Antibody Fv design against a YdhG-like protein

The target is a YdhG-like domain-containing protein from Micrococcales.

Target sequence: MAGKRSEGADETAVRAYLEQSPPPGQDRYALIRSAVHAQLPPSRVSERLSYKMPTFFVDAKVLLHVGLWEEHLAIYPVPESGTDAALTEDLEPYRKGKGTLHFRYADDWPVELINRIVAAHIARRS

Starting Fv, numbered sequentially along each chain: VH: QVQLVQSGAEVKKPGSSVKVSCKASGGGFGRYLTGWVRQAPGQGLEWVGSVLPIFDIINYARKFQGRVTITADKSSNIAYMELTSLRFEDTAVYYCARIPEYDDDTDYYYDLDNKDVWGQGTTVTVSS VL: QSALTQPPSASGSPGQSVTISCTGTYNYIGKHNDVSWYQQHAGKVPKLMIFEDNKRPSGVPDRFSGSKSGNTASLTVSGLQAEDEADYYCSSEGRNFSPYVFGGGTKLTVL

Structure prediction before any mutation:
Amino acid sequence: MAGKRSEGADETAVRAYLEQSPPPGQDRYALIRSAVHAQLPPSRVSERLSYKMPTFFVDAKVLLHVGLWEEHLAIYPVPESGTDAALTEDLEPYRKGKGTLHFRYADDWPVELINRIVAAHIARRS
Amino acid sequence: QVQLVQSGAEVKKPGSSVKVSCKASGGGFGRYLTGWVRQAPGQGLEWVGSVLPIFDIINYARKFQGRVTITADKSSNIAYMELTSLRFEDTAVYYCARIPEYDDDTDYYYDLDNKDVWGQGTTVTVSS
Amino acid sequence: QSALTQPPSASGSPGQSVTISCTGTYNYIGKHNDVSWYQQHAGKVPKLMIFEDNKRPSGVPDRFSGSKSGNTASLTVSGLQAEDEADYYCSSEGRNFSPYVFGGGTKLTVL
Repeated sequence: MAGKRSEGADETAVRAYLEQSPPPGQDRYALIRSAVHAQLPPSRVSERLSYKMPTFFVDAKVLLHVGLWEEHLAIYPVPESGTDAALTEDLEPYRKGKGTLHFRYADDWPVELINRIVAAHIARRS
Repeated sequence: QVQLVQSGAEVKKPGSSVKVSCKASGGGFGRYLTGWVRQAPGQGLEWVGSVLPIFDIINYARKFQGRVTITADKSSNIAYMELTSLRFEDTAVYYCARIPEYDDDTDYYYDLDNKDVWGQGTTVTVSS
Repeated sequence: QSALTQPPSASGSPGQSVTISCTGTYNYIGKHNDVSWYQQHAGKVPKLMIFEDNKRPSGVPDRFSGSKSGNTASLTVSGLQAEDEADYYCSSEGRNFSPYVFGGGTKLTVL
């Protein structure tokens, strides 16, 4: 039987990951966290490490992963557009490879696009 | 049942390149980390790099940065490791391995009962 | 200079407990890096015995246990058996699956 995780251990692991990350990555992660909580009630959302990176869960299912790299923040996977018909095109400047979005710390943070990414991931899980 | 089958032994000259393949069977290839580990004769284990195909996450051990390229083909379930500018010290057995994911609280990705799986190894001999 | 230091050898008698240490330099072992342990019998492929510091894959007997304190991880083999004679490697993995390193290995002899 696999070991059970506790909520306190999950929070500690995410915090430890963030503390080792570049400060602009920490700031941008907090903005993603805010975007998630603006669109979902707290009782449905949890955070823990998955694939060794911070991961948001809705109703115990993966919403999205966030990797904090030396010069960029990555979001995994690229969301399906759903009802947001322009999303795929608007994401193209940030796509790297097949399933990854990269947001360089040197670039401006695209607040509204981030909200649309989160909304698209939520819509797929609902 | 999961198996990893590697390409055959290679004899190479210094300065040349080698590309080792690792074909996975049994499903889940895209969602598991495939690691590359080498072992020189009479020596210990050494990480070369890894790939997680679902997100195109690729990492190289610092020693190999600039000489190694790791790729994965999800349609054929084959991972590749290519090492260039070969030296005598690169003589080793090269293993691919599937390393289990460690998250047991989601029914989406993970099963802690998964065991590691190793390929049979590919002997690369660098000789002039 | 290795990033992870293990004793080159360890020994014990059947039924005893043996502990193998793995000590990291800065940033290789600590509360933020996961430690794994691998067993390798002569001429065989390695086998994962411990992951995430102290968790066992399915099929690994509970007489194998792992722990981590400060900059040191430990593998303890209790109830030592002849088949436990093998090389043992610690490994550290950081955030985003990088960097990965192995210790130099410990040859465990069962007397």

All structures and binding effects here are computed predictions, not experimental measurements.

1. VH L112N leaves predicted binding essentially unchanged. Neither leucine nor asparagine makes lasting contact with the target from this CDR-H3 position, which probably explains the tolerance. Nearby VH Y109 gains a hydrogen bond to target H65, with no evident benefit. The starting Fv remains the best design so far.

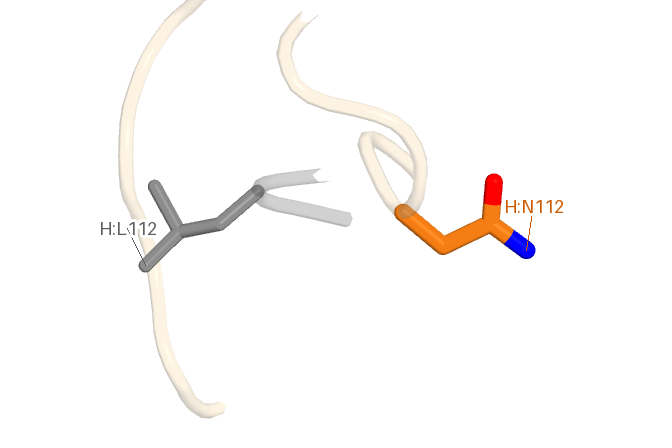
VH L112N with the old binder overlaid on the new pose, the old side chain gray and the new one orange; target residues, blue in these close-ups, are too distant to appear. In every panel, a dashed line is a polar contact in that particular model; the text goes by what most predictions agree on, which may be fewer bonds.

2. VH R31I/Y102D improves predicted binding. VH 31, in CDR-H1, hydrogen bonds to target Y51 through its backbone, and isoleucine does this just as arginine did. In CDR-H3, Y102 had no regular partner, whereas D102 forms a salt bridge with target R5. That charge pairing is a plausible contributor, but the two changes arrive together and neither can take the credit. Both are carried forward.

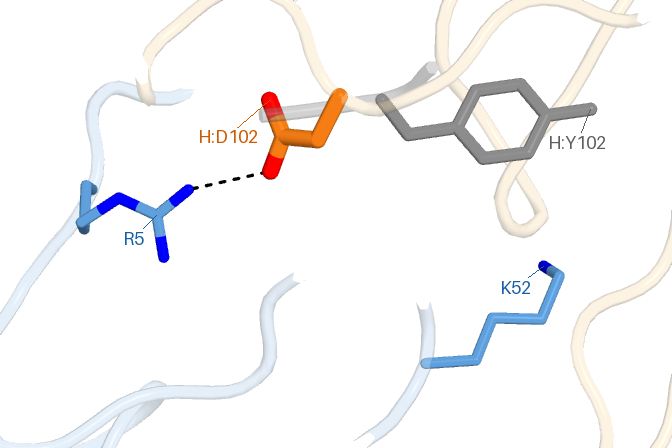
VH Y102D, with target R5 and K52.

3. With VH I31R and VL F97Y, predicted affinity stays about level. The restored arginine only grazes target Y51, without the backbone bond that I31 made. In CDR-L3, tyrosine keeps the phenylalanine's contacts with target Y51 and K52, and its hydroxyl allows a hydrogen bond to the Y51 backbone. Meanwhile, VL N96 loses its backbone bond to target K52. The gains and losses may cancel, and neither change is kept.

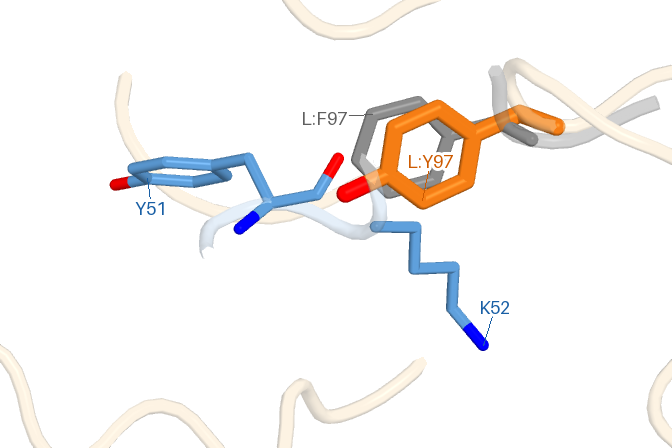
VL F97Y, with target Y51 and K52.

4. Predicted affinity is lower for VH I57V with VL F97V. In CDR-H2, I57 lay against target W69 and Y76, but the shorter valine reaches only Y76. Likewise, VL V97 still meets target Y51 but no longer K52. The pose shifts as well. Both changes remove nonpolar surface, so a poorer fit is a reasonable explanation, though their shares cannot be separated. The candidate is dropped.

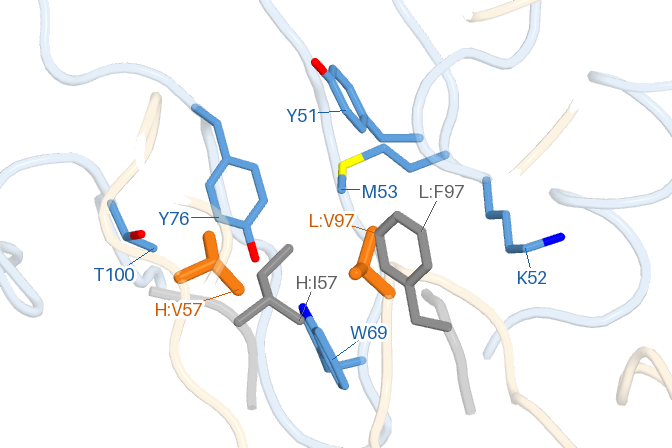
VL F97V and VH I57V, with target residues including Y51, K52, W69 and Y76.

5. VH D56G/I57D is predicted to be very harmful. D56 hydrogen bonded to the backbone of target K98 and G99, and glycine has no side chain to do that job. D57 gains a hydrogen bond to target Y76 but loses W69, and VL F97 comes away from target Y51 and K52. Placing a carboxylate against aromatic rings probably costs more in lost hydration than the new bond repays, and glycine may also loosen the loop. Candidate 2 is still the best design so far.

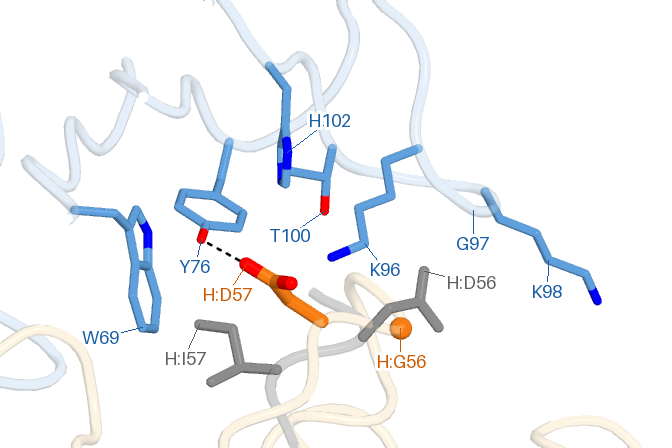
VH I57D and D56G, with target residues including W69, Y76, K98 and T100.

6. VH D105Y/Y110W makes no real difference to predicted binding. D105 had a salt bridge with target R48 and a hydrogen bond to target S50; the tyrosine gives up both and rests against target Y51, while VH E101 loses its own contact there. VH 110 stays clear of the target with either ring. This looks like an even exchange of polar for aromatic contact in CDR-H3, and it is not adopted.

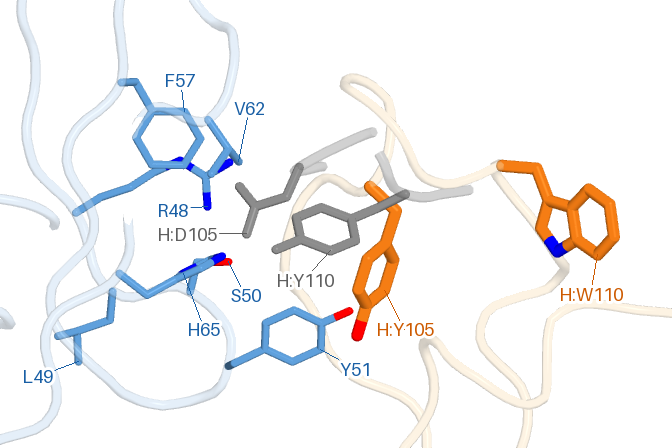
VH D105Y and Y110W, with target residues including R48, S50 and Y51.

7. Combining VH D103K with VL F97M makes the Fv more likely to bind, by the model. VH 103 has no consistent target contact before or after the charge reversal. M97 touches target Y51 and K52 as phenylalanine did, while VL R95 adds hydrogen bonds to the backbone of target Y17 and Q20, and VH Y108 meets target Y51. A flexible methionine may let CDR-L3 settle better, but an indirect effect of the lysine cannot be excluded. This becomes the best design so far.

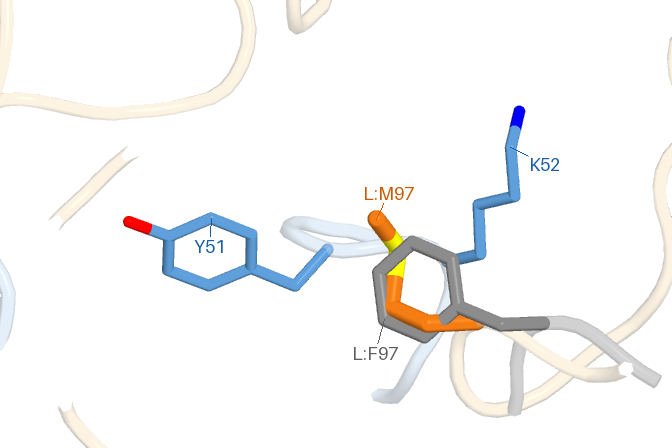
VL F97M, with target Y51 and K52.

8. Predicted binding is reduced by VH T106D with VL D34N. T106 only brushed target R48, F57 and V62, and aspartate loses even that. In CDR-L1, D34 formed a salt bridge with target K52, whereas neutral asparagine merely sits against it. Losing that charge pair is a plausible cause, although VL E52 picks up a bridge to the same lysine and the VH change may also matter. Both changes are discarded.

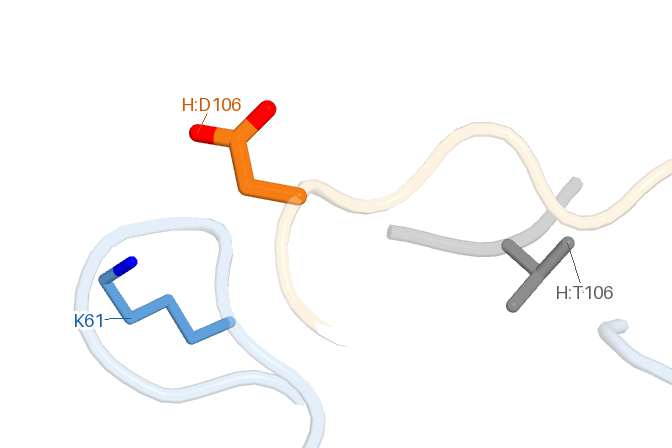
VH T106D, with the old binder overlaid on the new pose and target K61 shown.

9. VL D34E is predicted to be harmless, with no clear gain. Glutamate is one methylene longer than aspartate and preserves the salt bridge to target K52. Together with the previous candidate, this suggests that charge matters more here than exact length. The design keeps D34.

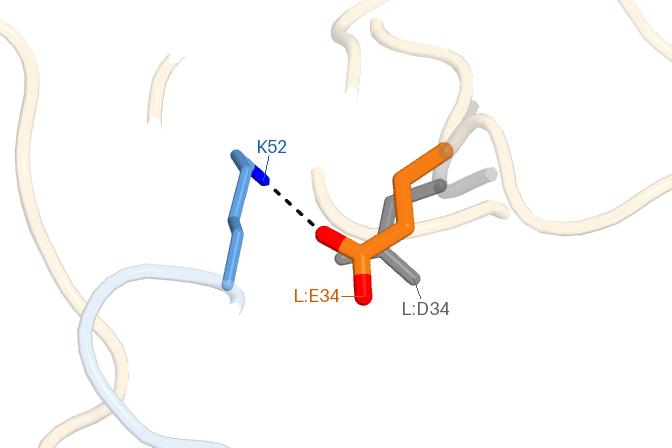
VL D34E, with target K52.

10. VL N96R gives much lower predicted affinity. This CDR-L3 asparagine hydrogen bonded to target Y17 and the backbone of target L68, lay against target Y17 and W69, and paired backbone to backbone with target K52. Arginine loses those bonds and the W69 contact, lying instead along target Y17, Q20 and S21 and bonding to the Q20 backbone. Its neighbour VL R95 loses hold of Y17. The small amide seems to fit a site that cannot take a long, charged side chain, so N96 stays.

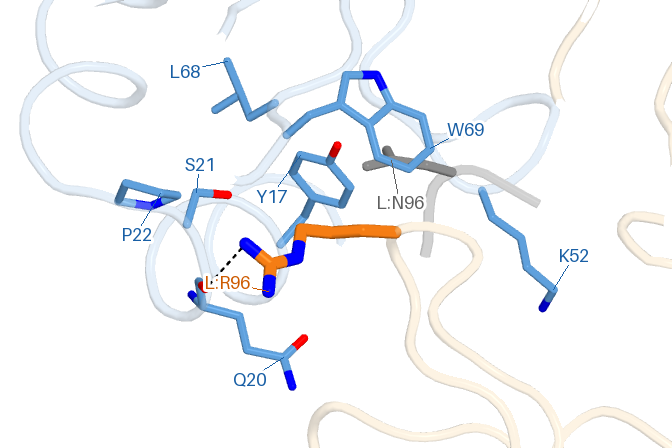
VL N96R, with target residues including Y17, Q20, S21, K52, L68 and W69.

11. For VH D102Q, predicted binding is about the same. In the best design so far, D102 has only a faint contact with target R5, and glutamine has no persistent one. The salt bridge seen in candidate 2 therefore appears dispensable, at least in this background. D102 is retained.

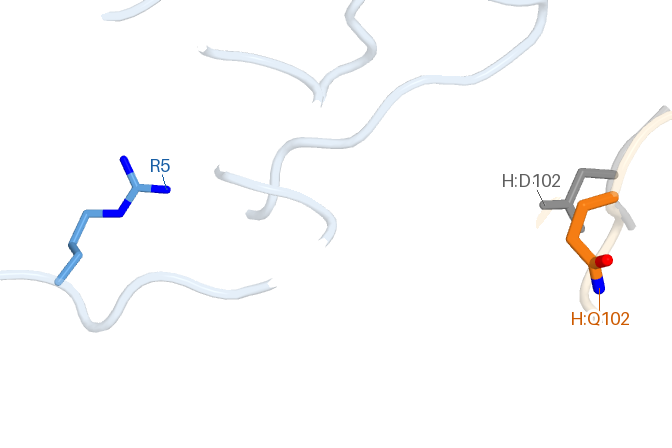
VH D102Q, with target R5.

12. VH D107T with VL R95N also leaves predicted affinity roughly where it was. Threonine gives up the salt bridge from D107 to target R48. R95 hydrogen bonded to target Y17 and S21 and to the backbone of target Y17, Q20 and L68, whereas asparagine only leans on Y17. The contacts do not explain why so much can be lost at so little cost. The pair is not carried forward.

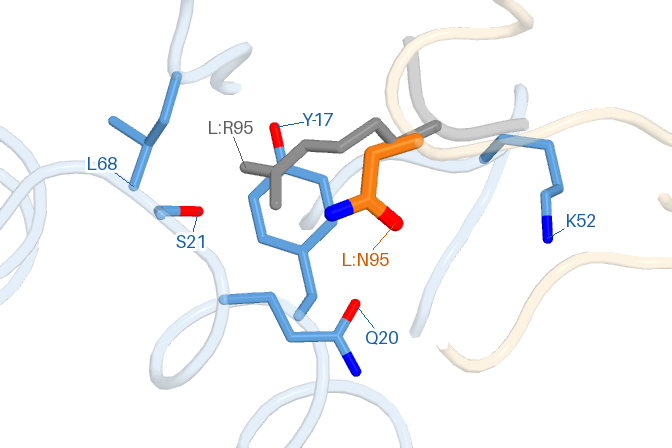
VL R95N, with target Y17, Q20, S21, K52 and L68.

13. By the model, VH F55H makes the Fv far less likely to bind. In CDR-H2, F55 nestles among target Y51, H65, Y76 and P77, with a backbone hydrogen bond to target T100. Histidine touches the same cluster and bonds to H65, but the T100 bond disappears and VL R95 loses some of its contacts. The likely lesson is that this largely aromatic pocket prefers a nonpolar ring, even over one that can hydrogen bond. F55 stays.

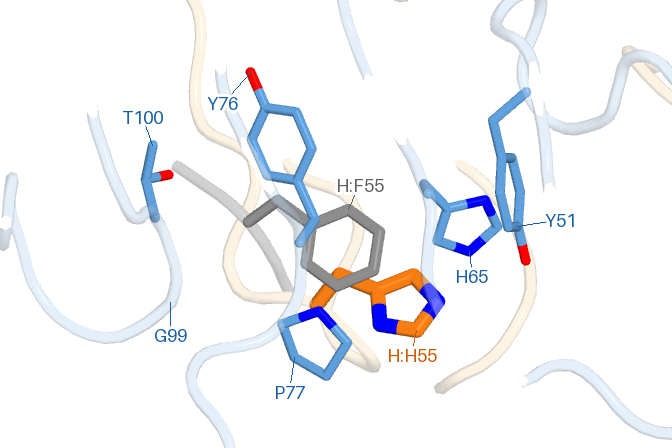
VH F55H, with target residues including Y51, H65, Y76, P77 and T100.

14. VL M97L is predicted to be helpful. Leucine contacts target Y51 and K52 just as methionine did, and VL R95 actually loses its hydrogen bonds to target Y17 and the Q20 backbone, so the contacts alone do not account for the gain. Leucine may fit the tyrosine ring and the lysine's hydrocarbon stem more snugly, with less flexibility to give up. The change is kept.

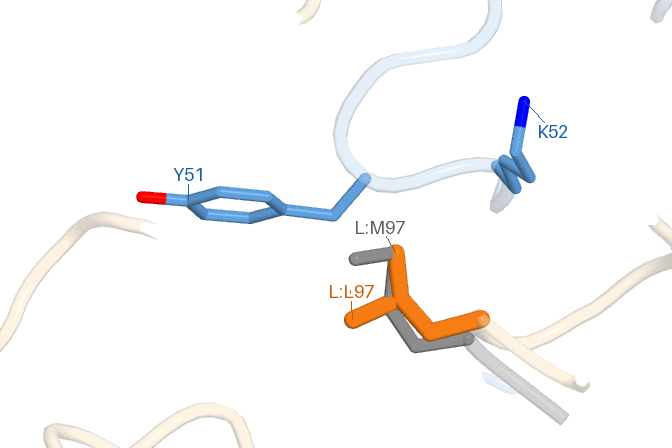
VL M97L, with target Y51 and K52.

The best design overall is candidate 14, which carries VH R31I/Y102D/D103K and VL F97L relative to the start. Its predicted binding is greatly improved, and the interface is modelled with confidence.

Final sequence: VH: QVQLVQSGAEVKKPGSSVKVSCKASGGGFGIYLTGWVRQAPGQGLEWVGSVLPIFDIINYARKFQGRVTITADKSSNIAYMELTSLRFEDTAVYYCARIPEDKDDTDYYYDLDNKDVWGQGTTVTVSS VL: QSALTQPPSASGSPGQSVTISCTGTYNYIGKHNDVSWYQQHAGKVPKLMIFEDNKRPSGVPDRFSGSKSGNTASLTVSGLQAEDEADYYCSSEGRNLSPYVFGGGTKLTVL

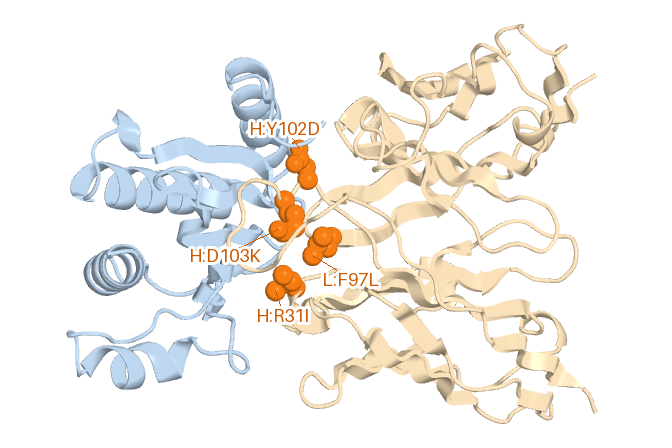
The whole final complex, with the target pale blue, the binder pale orange and the side chains that differ from the start as orange spheres.

The predictions favor a binder built around the target's Y51 and K52 loop and the adjoining aromatic patch. VH 55 wants a nonpolar ring, phenylalanine, among target Y51, H65, Y76 and P77. VL 96 wants the small amide of asparagine to link target Y17 and the L68 backbone. At VL 97, leucine does best of the residues tried against target Y51 and K52. On less direct evidence from paired changes, the model also prefers isoleucine at VH 57 to span target W69 and Y76, aspartate at VH 56, and either acidic residue at VL 34 facing target K52.

The CDR-H3 acids at VH 104, 105 and 107 pair with target R5, R48 and R125 in the final model, but the acids tested at VH 102, 105 and 107 appear replaceable, as does VL R95. The things to avoid are a polar ring at VH 55, a long cation at VL 96 and, more tentatively, an acid at VH 57, valine at VH 57 and VL 97 together, or a neutral VL 34. An extra hydrogen bond is not expected to make up for a poor fit at these positions.